Client: A methionine at the start of a helix stands out at this site on the transcriptional regulator MntR. My starting design is a 67-residue minibinder.

Target sequence: MIHESGEDYLETILLLQNETGSVRSIDIARKLGYTKASISRAMSILKKSEYIVIDGEGQIILTEKGLHKAKDVYERHQLITTYLVSALGVSMETASEDACRIEHVISEESFEKIKKYVNSL

Starting binder sequence: SEAARRRALRQALILLIMLKRELRRAGGDKAAERRQIRAFMRVVELRYSRETRKILRRLVRRYLRSQ

The predicted pose of the binder on its target:
Amino acid sequence: MIHESGEDYLETILLLQNETGSVRSIDIARKLGYTKASISRAMSILKKSEYIVIDGEGQIILTEKGLHKAKDVYERHQLITTYLVSALGVSMETASEDACRIEHVISEESFEKIKKYVNSL
Amino acid sequence: SEAARRRALRQALILLIMLKRELRRAGGDKAAERRQIRAFMRVVELRYSRETRKILRRLVRRYLRSQ
């Protein structure tokens, strides 16, 4: 089980992979504004937990486990953000920040209701 | 893939609806409107896929021309 910050890193890796086709630690550091040391520690944890592998050129590659988790985190953030904006009138900036906090603590029952609402739009 | 493209289109359409609602609630002038669009798009750039962003930019341009 990885920390909530590890889930945010997986989402970021997925987005960068889709944009450029390759991901290195520097790409993650630039997108998130974090230090290289922090990214290195986070990647070590994700590798040990089998969410990523790092090839001989330093490329970060999502495993099947990592890809599944990254897609799940990405979807949850998007659905919660949409709900906060569309149902409650929260600004996009605030909703996205709040969604990052909510997605890690919300019950499955509440999330399924949010998903149903958003899917009806 | 075709499935990924369809998901990106649906997502971009929802984002456009969300943006339009924010703009109507603010009721501001054109400069305020541009600031709101920029703030909205900053979040989209950080959190949404490249395909969704590309589609949304086209939709926003079309919407603004139709005003």

How do they fit together?

Consultant: That methionine is target M92, and binder M18, E22, F40, V43 and Y48 gather around it. Elsewhere, binder R47 and R53 form salt bridges with target E11 and E19. All structures and binding changes here come from computer prediction, not measurement. Each step is compared with the reference, the best design so far, and every mutation is in the binder.

Client: I need to decide what to keep. Should E22D with R53P bind worse than the reference?

Consultant: Yes, it is predicted to bind worse. In the reference, E22 in helix 1 lies against target S91 and M92 and hydrogen-bonds to the M92 backbone, while R53 in helix 3 pairs with target E19. The variant cannot be placed reliably on the target. Aspartate may be too short, and proline removes a charge and can strain a helix, but their effects cannot be separated.

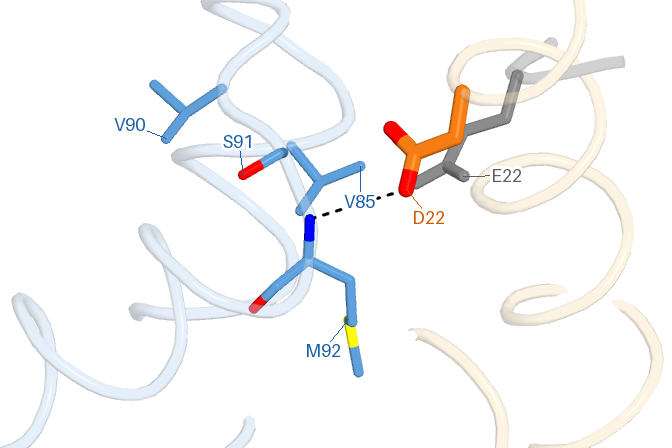
The E22D site beside target S91 and M92, with the old side chain gray, the new one orange and target residues blue. Dashes in these pictures mark polar contacts in a single prediction; the description keeps to bonds found in a majority of the models.

Client: Would Y48N with R53H bind better or worse?

Consultant: Worse, by the prediction. Y48, in the loop between helices 2 and 3, rests against target Q78 and M92. Asparagine offers less surface, and histidine is a short, mostly neutral partner for target E19. Either could matter, and the modelled arrangement is too uncertain to show new contacts.

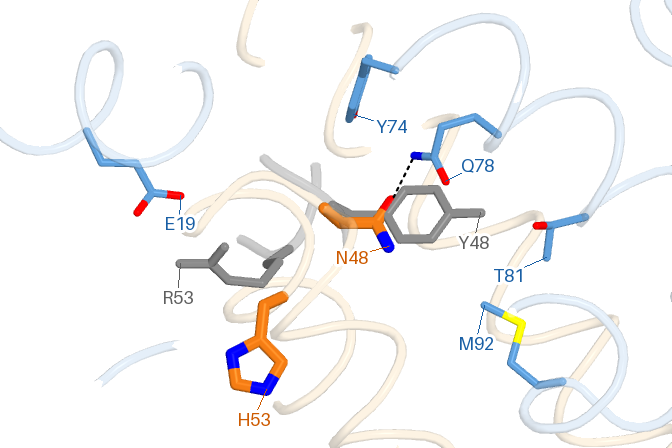
Y48N and R53H with target E19, Q78 and M92.

Client: Any binding penalty from R21Q?

Consultant: None; it's a predicted bonus, and this becomes the reference. R21 in helix 1 hydrogen-bonds to the backbone of target S86, whereas glutamine only grazes V85 and S86. Binder R50 also loses its bond to the target E19 backbone. These contacts don't explain the gain.

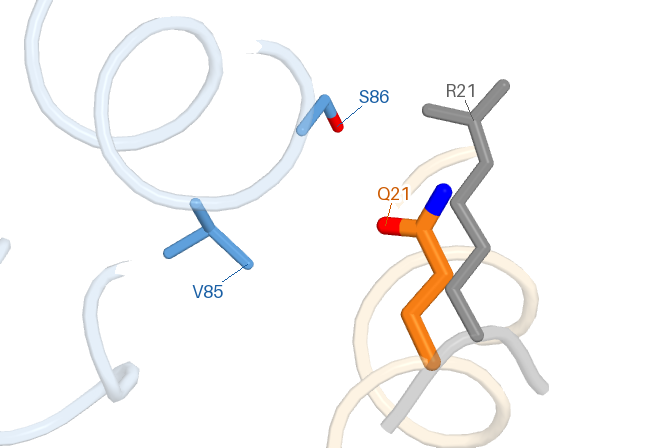
R21Q beside target V85 and S86.

Client: What's the verdict on R47F?

Consultant: Unfavorable: weaker predicted binding. R47 in helix 2 now forms salt bridges with target D8 and E11. Phenylalanine touches E11 and keeps both the contact with target H77 and the backbone hydrogen bond to Q78, but it cannot pair with the acids. The missing charge is the likely cause.

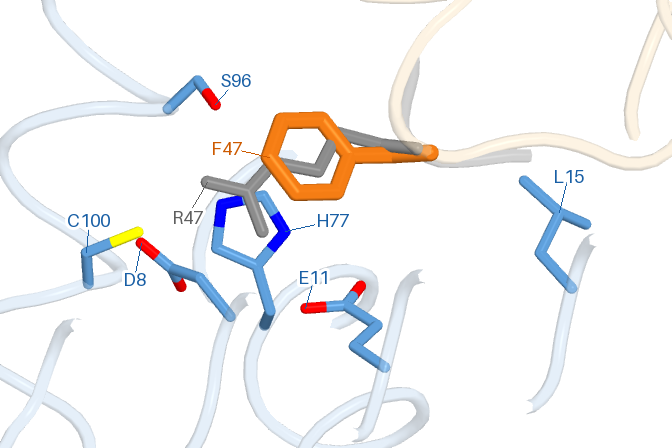
R47F near target D8, E11 and H77.

Client: Should I expect Q11R to bind worse?

Consultant: No, expect about the same as the reference. Glutamine and arginine at this helix 1 position both hydrogen-bond to target Q78, so the added charge seems to offer little. Binder R50 regains its bond to the target E19 backbone, with no evident benefit.

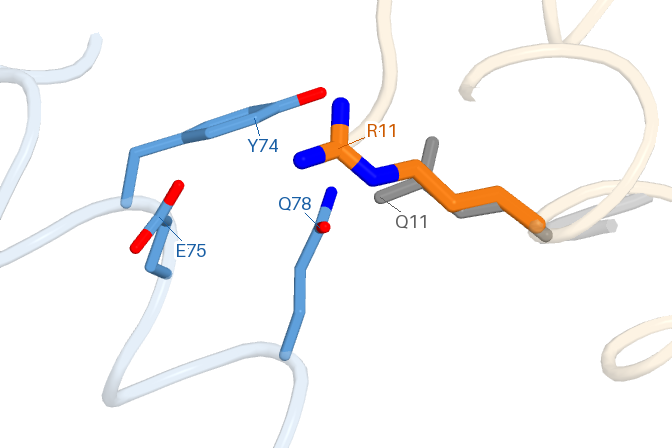
Q11R near target Y74, E75 and Q78.

Client: Would R47K be better or worse?

Consultant: Neither; predicted binding is about the same. Lysine keeps the salt bridge with target E11 and the contact with H77, though the D8 bridge and the backbone bond to Q78 go. Set beside phenylalanine, this suggests that a positive charge reaching E11 matters more than either lost interaction.

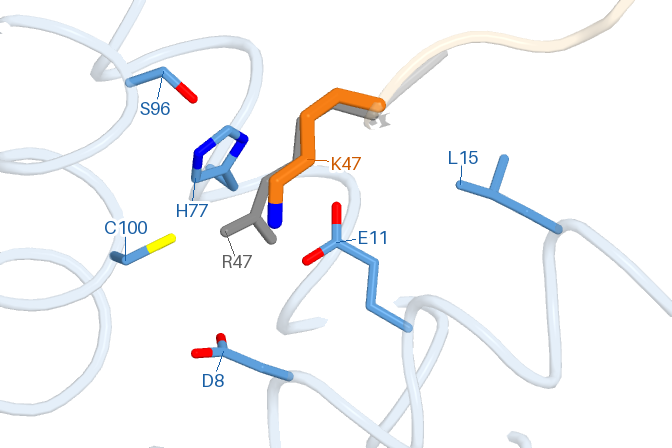
R47K near target D8, E11 and H77.

Client: Is there a penalty for R10A with R25L?

Consultant: Yes, a large predicted penalty. Both sit in helix 1, where R10 hydrogen-bonds to the backbone of target V118 and N119, and R25 leans on target G89. Neither replacement side chain can hydrogen-bond, and the model no longer settles on a trustworthy complex. Losing R10's hold is a plausible cause, but this pair doesn't isolate it.

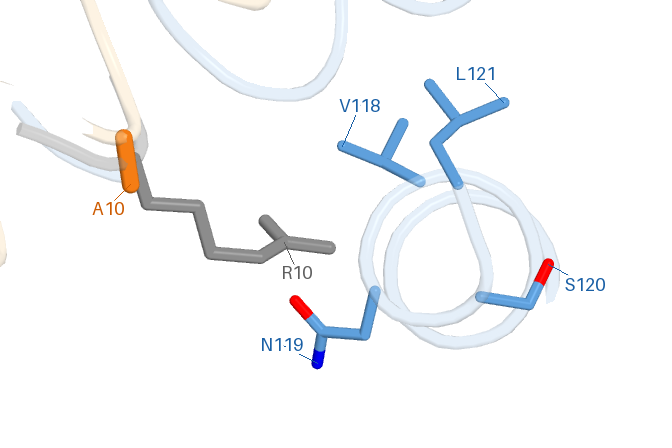
The R10A site near target V118, N119 and L121.

Client: And the verdict on L13R?

Consultant: Favorable: stronger predicted binding, so it joins R21Q in the reference. Neither leucine nor arginine at this helix 1 position touches the target consistently. Elsewhere, binder L46 gains contact with target K31, and R50 bonds to the target E19 backbone. The effect may be indirect, perhaps because arginine suits solvent better, but the contacts don't establish a cause.

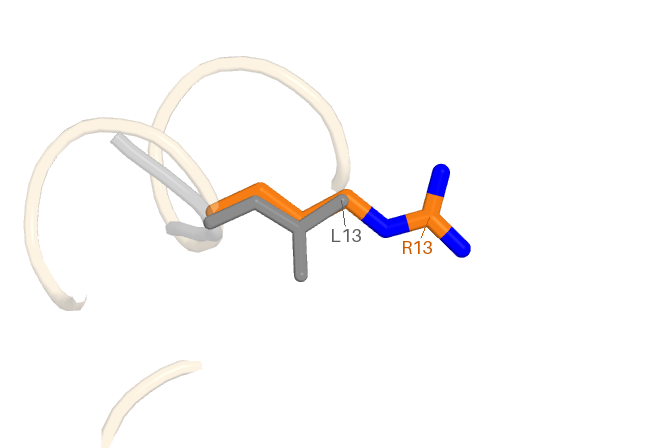
L13R, with no target residue close enough to be drawn.

Client: Should Q21L bind worse than this reference?

Consultant: No, it should bind about the same. Q21 now hydrogen-bonds to target S86, and leucine substitutes a nonpolar contact with that residue, while binder L46 loses touch with target K31. Since both glutamine and leucine serve, a side-chain hydrogen bond seems optional here. Q21 stays.

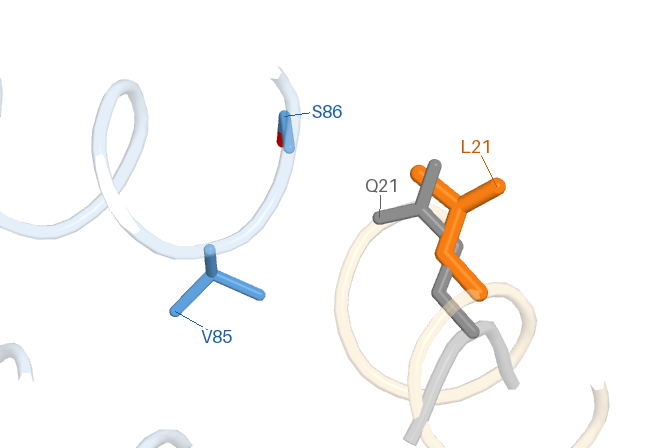
Q21L beside target V85 and S86.

Client: Better or worse with Q11M and R47G?

Consultant: Far worse in the prediction. Methionine at 11 only brushes target Q78, without the hydrogen bond. Glycine at 47 gives up the salt bridges to target D8 and E11 and the packing against H77, leaving faint contacts with L15, Y74 and Q78. Binder Y48 gains contact with target M92, and L46 loses target K31. Given R47F, I suspect the lost charge, and glycine may also loosen the helix, but Q11M could contribute.

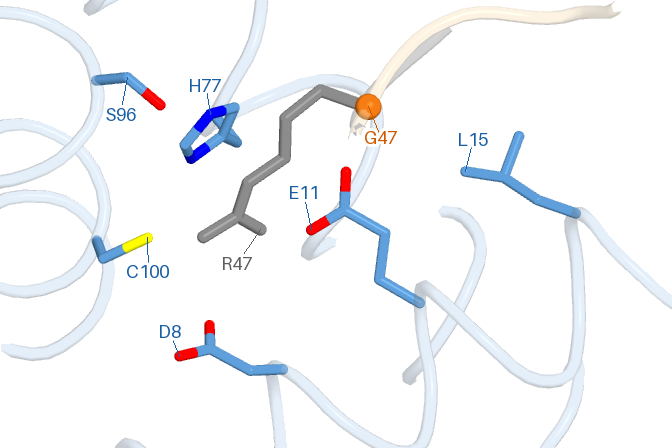
The R47G site near target D8, E11 and H77.

Client: Does A39R carry a penalty?

Consultant: None is predicted, and no bonus either. A39 in helix 2 hardly reaches target E93, while arginine lies against it and forms a salt bridge. Water may compete with that pairing enough to cancel its value. A39 stays.

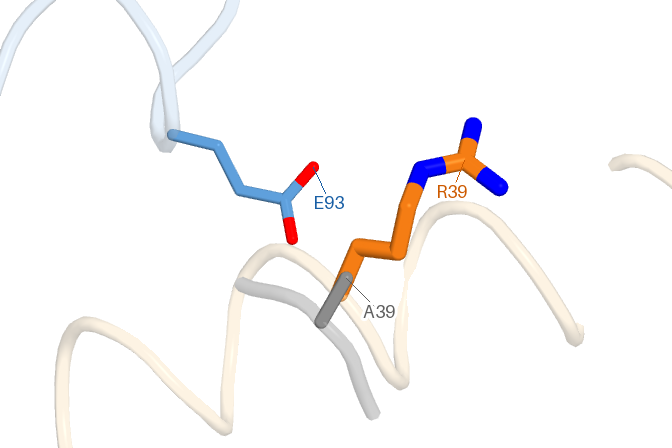
A39R beside target E93.

Client: What's the verdict on Q36K?

Consultant: Indifferent: no real change in predicted binding. Neither side chain at this helix 2 position has a lasting partner on the target, which probably explains the tolerance. Binder V43 gains contact with target S96, and M18 loses target T81.

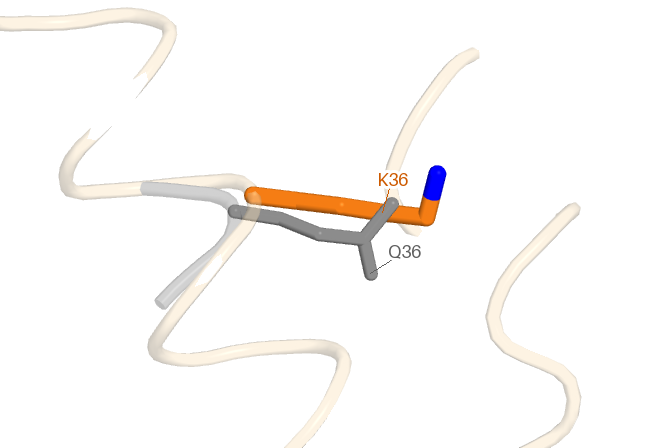
Q36K, with no target residue near enough to be drawn.

Client: Should I17R with S49F bind worse?

Consultant: No, it should bind far better, and both mutations enter the reference. S49, in the loop, only skims target L15 and Y74. Phenylalanine nestles against L14, L15, N18 and Y74, and its backbone hydrogen-bonds to Y74. In helix 1, I17 has no regular target contact, and R17 just brushes target L121.

Around them, hydrogen bonds form from binder Q21 to the target V85 backbone, from the L46 backbone to target K31, and from Y48 to target Q78. Binder Q11 loses its bond to Q78, E45 its backbone bond to K31, and M18 its contact with target T81. A ring covering a largely hydrophobic patch is the likeliest explanation, though I17R may share the credit.

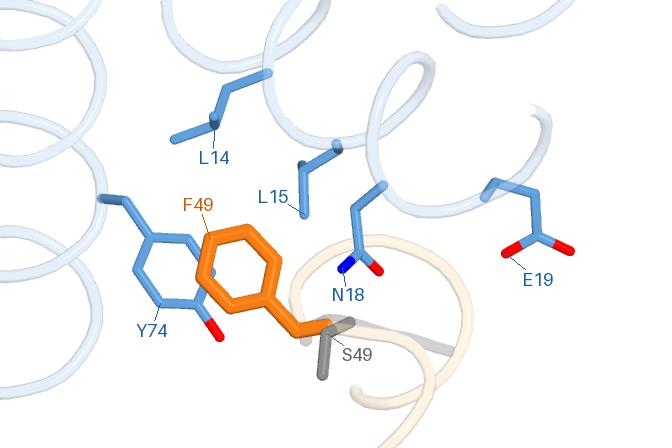
The S49F site among target L14, L15, N18 and Y74.

Client: Would Q11I with F49T be better or worse?

Consultant: Far worse, as modelled. Q11 now only grazes target Y74 and Q78, and isoleucine just grazes Q78. Threonine at 49 keeps target N18 and Y74 but loses L14, L15 and the backbone bond to Y74. The hydrogen bonds from binder L46 to target K31 and from R47 and Y48 to target Q78 also vanish, while R50 gains contact with target E19. This supports a role for the large ring, although Q11I comes with it.

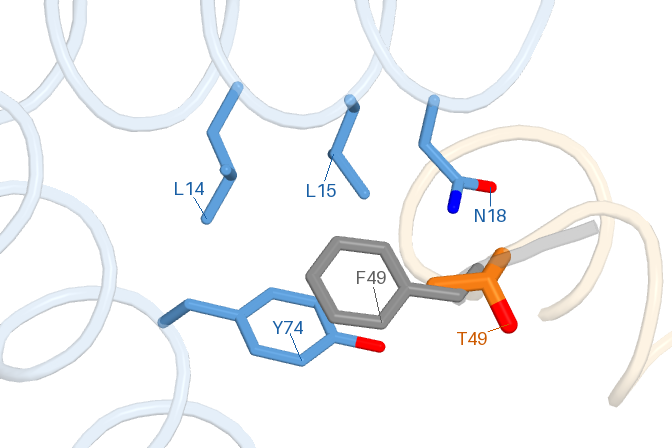
The F49T site among target L14, L15, N18 and Y74.

Client: Any penalty from R50G?

Consultant: Yes, a predicted penalty. Both residues hydrogen-bond to target N18 through their backbone, so the contacts don't account for it. Glycine may make the start of helix 3 too flexible, or a positive charge near target E19 may be missed.

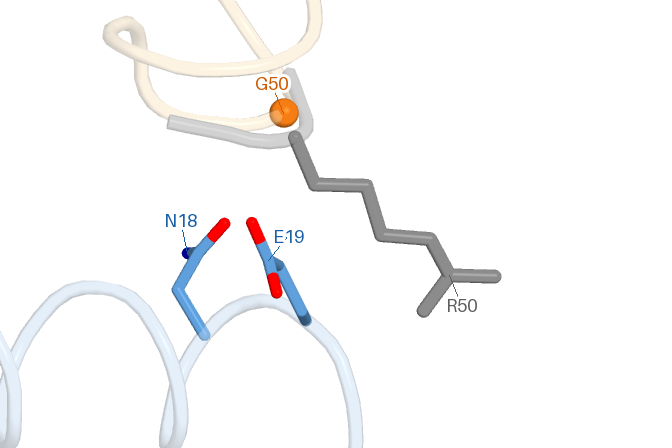
R50G beside target N18 and E19.

Client: What's the verdict on R25H?

Consultant: Indifferent: predicted binding holds level. R25 touches target G89 and hydrogen-bonds to its backbone, whereas histidine makes no dependable contact. Binder R50 gains contact with target N18. The G89 interaction looks dispensable, which points more toward R10A in the earlier pair, although leucine and histidine need not behave alike.

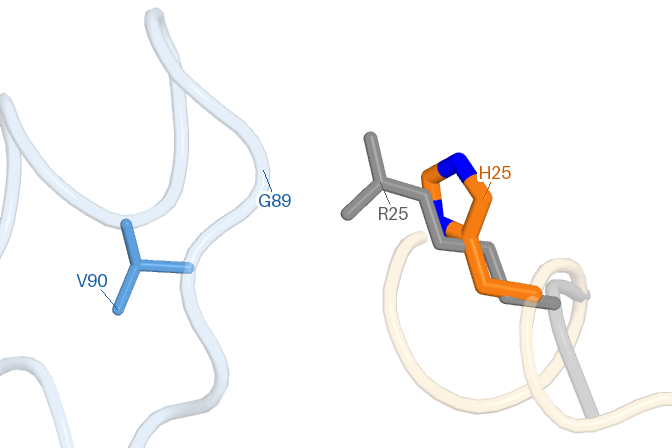
R25H near target G89 and V90.

Client: Should Q11N bind worse?

Consultant: No, it is expected to match the reference. The shorter asparagine loses glutamine's faint contact with target Y74 and Q78. Position 11 apparently contributes little by now, which makes F49T the stronger suspect in its pairing with Q11I.

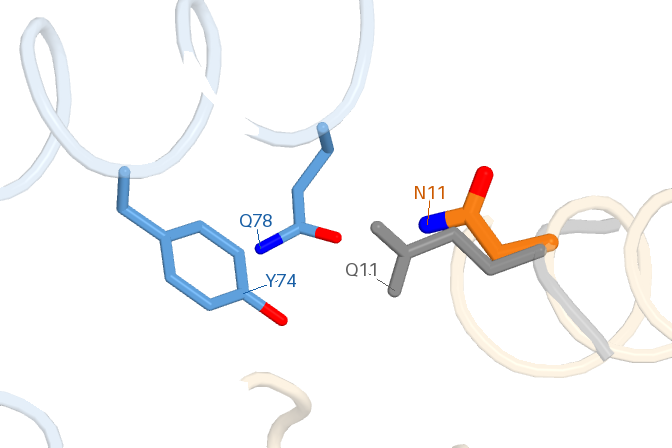
Q11N near target Y74 and Q78.

Client: Would L46W with R47V be better or worse?

Consultant: Far worse, the model predicts. Tryptophan at 46, in helix 2, keeps the backbone bond to target K31 and adds packing against it. Valine at 47 keeps contact with target H77 and the backbone bond to Q78, but loses the E11 salt bridge and a hydrogen bond to H77. Lost charge again fits, though the bulky tryptophan may play a part.

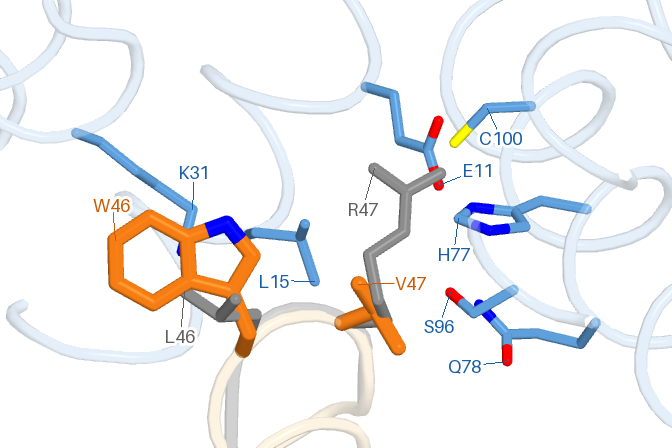
R47V and L46W with target E11, K31, H77 and Q78.

Client: Which design comes out best, and what does this target want?

Consultant: The best carries L13R, I17R, R21Q and S49F. It is predicted to bind far better than the start, with a confidently modelled interface.

Final binder sequence: SEAARRRALRQARILLRMLKQELRRAGGDKAAERRQIRAFMRVVELRYFRETRKILRRLVRRYLRSQ

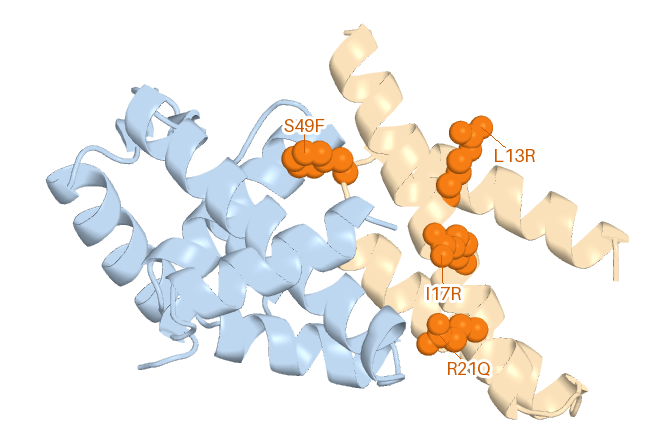
The whole final complex, with the target pale blue, the binder pale orange and side chains that differ from the start as orange spheres.

Consultant: The predictions favor a long, positive side chain at binder 47, arginine or lysine, facing target E11. They favor phenylalanine at 49 against target L14, L15, N18 and Y74, though that evidence comes from paired mutations. Binder M18, F40, V43 and Y48 provide hydrophobic cover for target M92, with E22 bonding to its backbone, while R10 reaches the target N119 backbone and R53 pairs with target E19. None of these is tested alone, so keeping them is the cautious choice.

Arginine is preferred over leucine at binder 13, and glutamine or leucine over arginine at 21. Positions 11, 25, 36 and 39 tolerate the single mutations tried, with no gain. The predictions argue against an uncharged residue at 47, glycine at 50 and probably a small side chain at 49.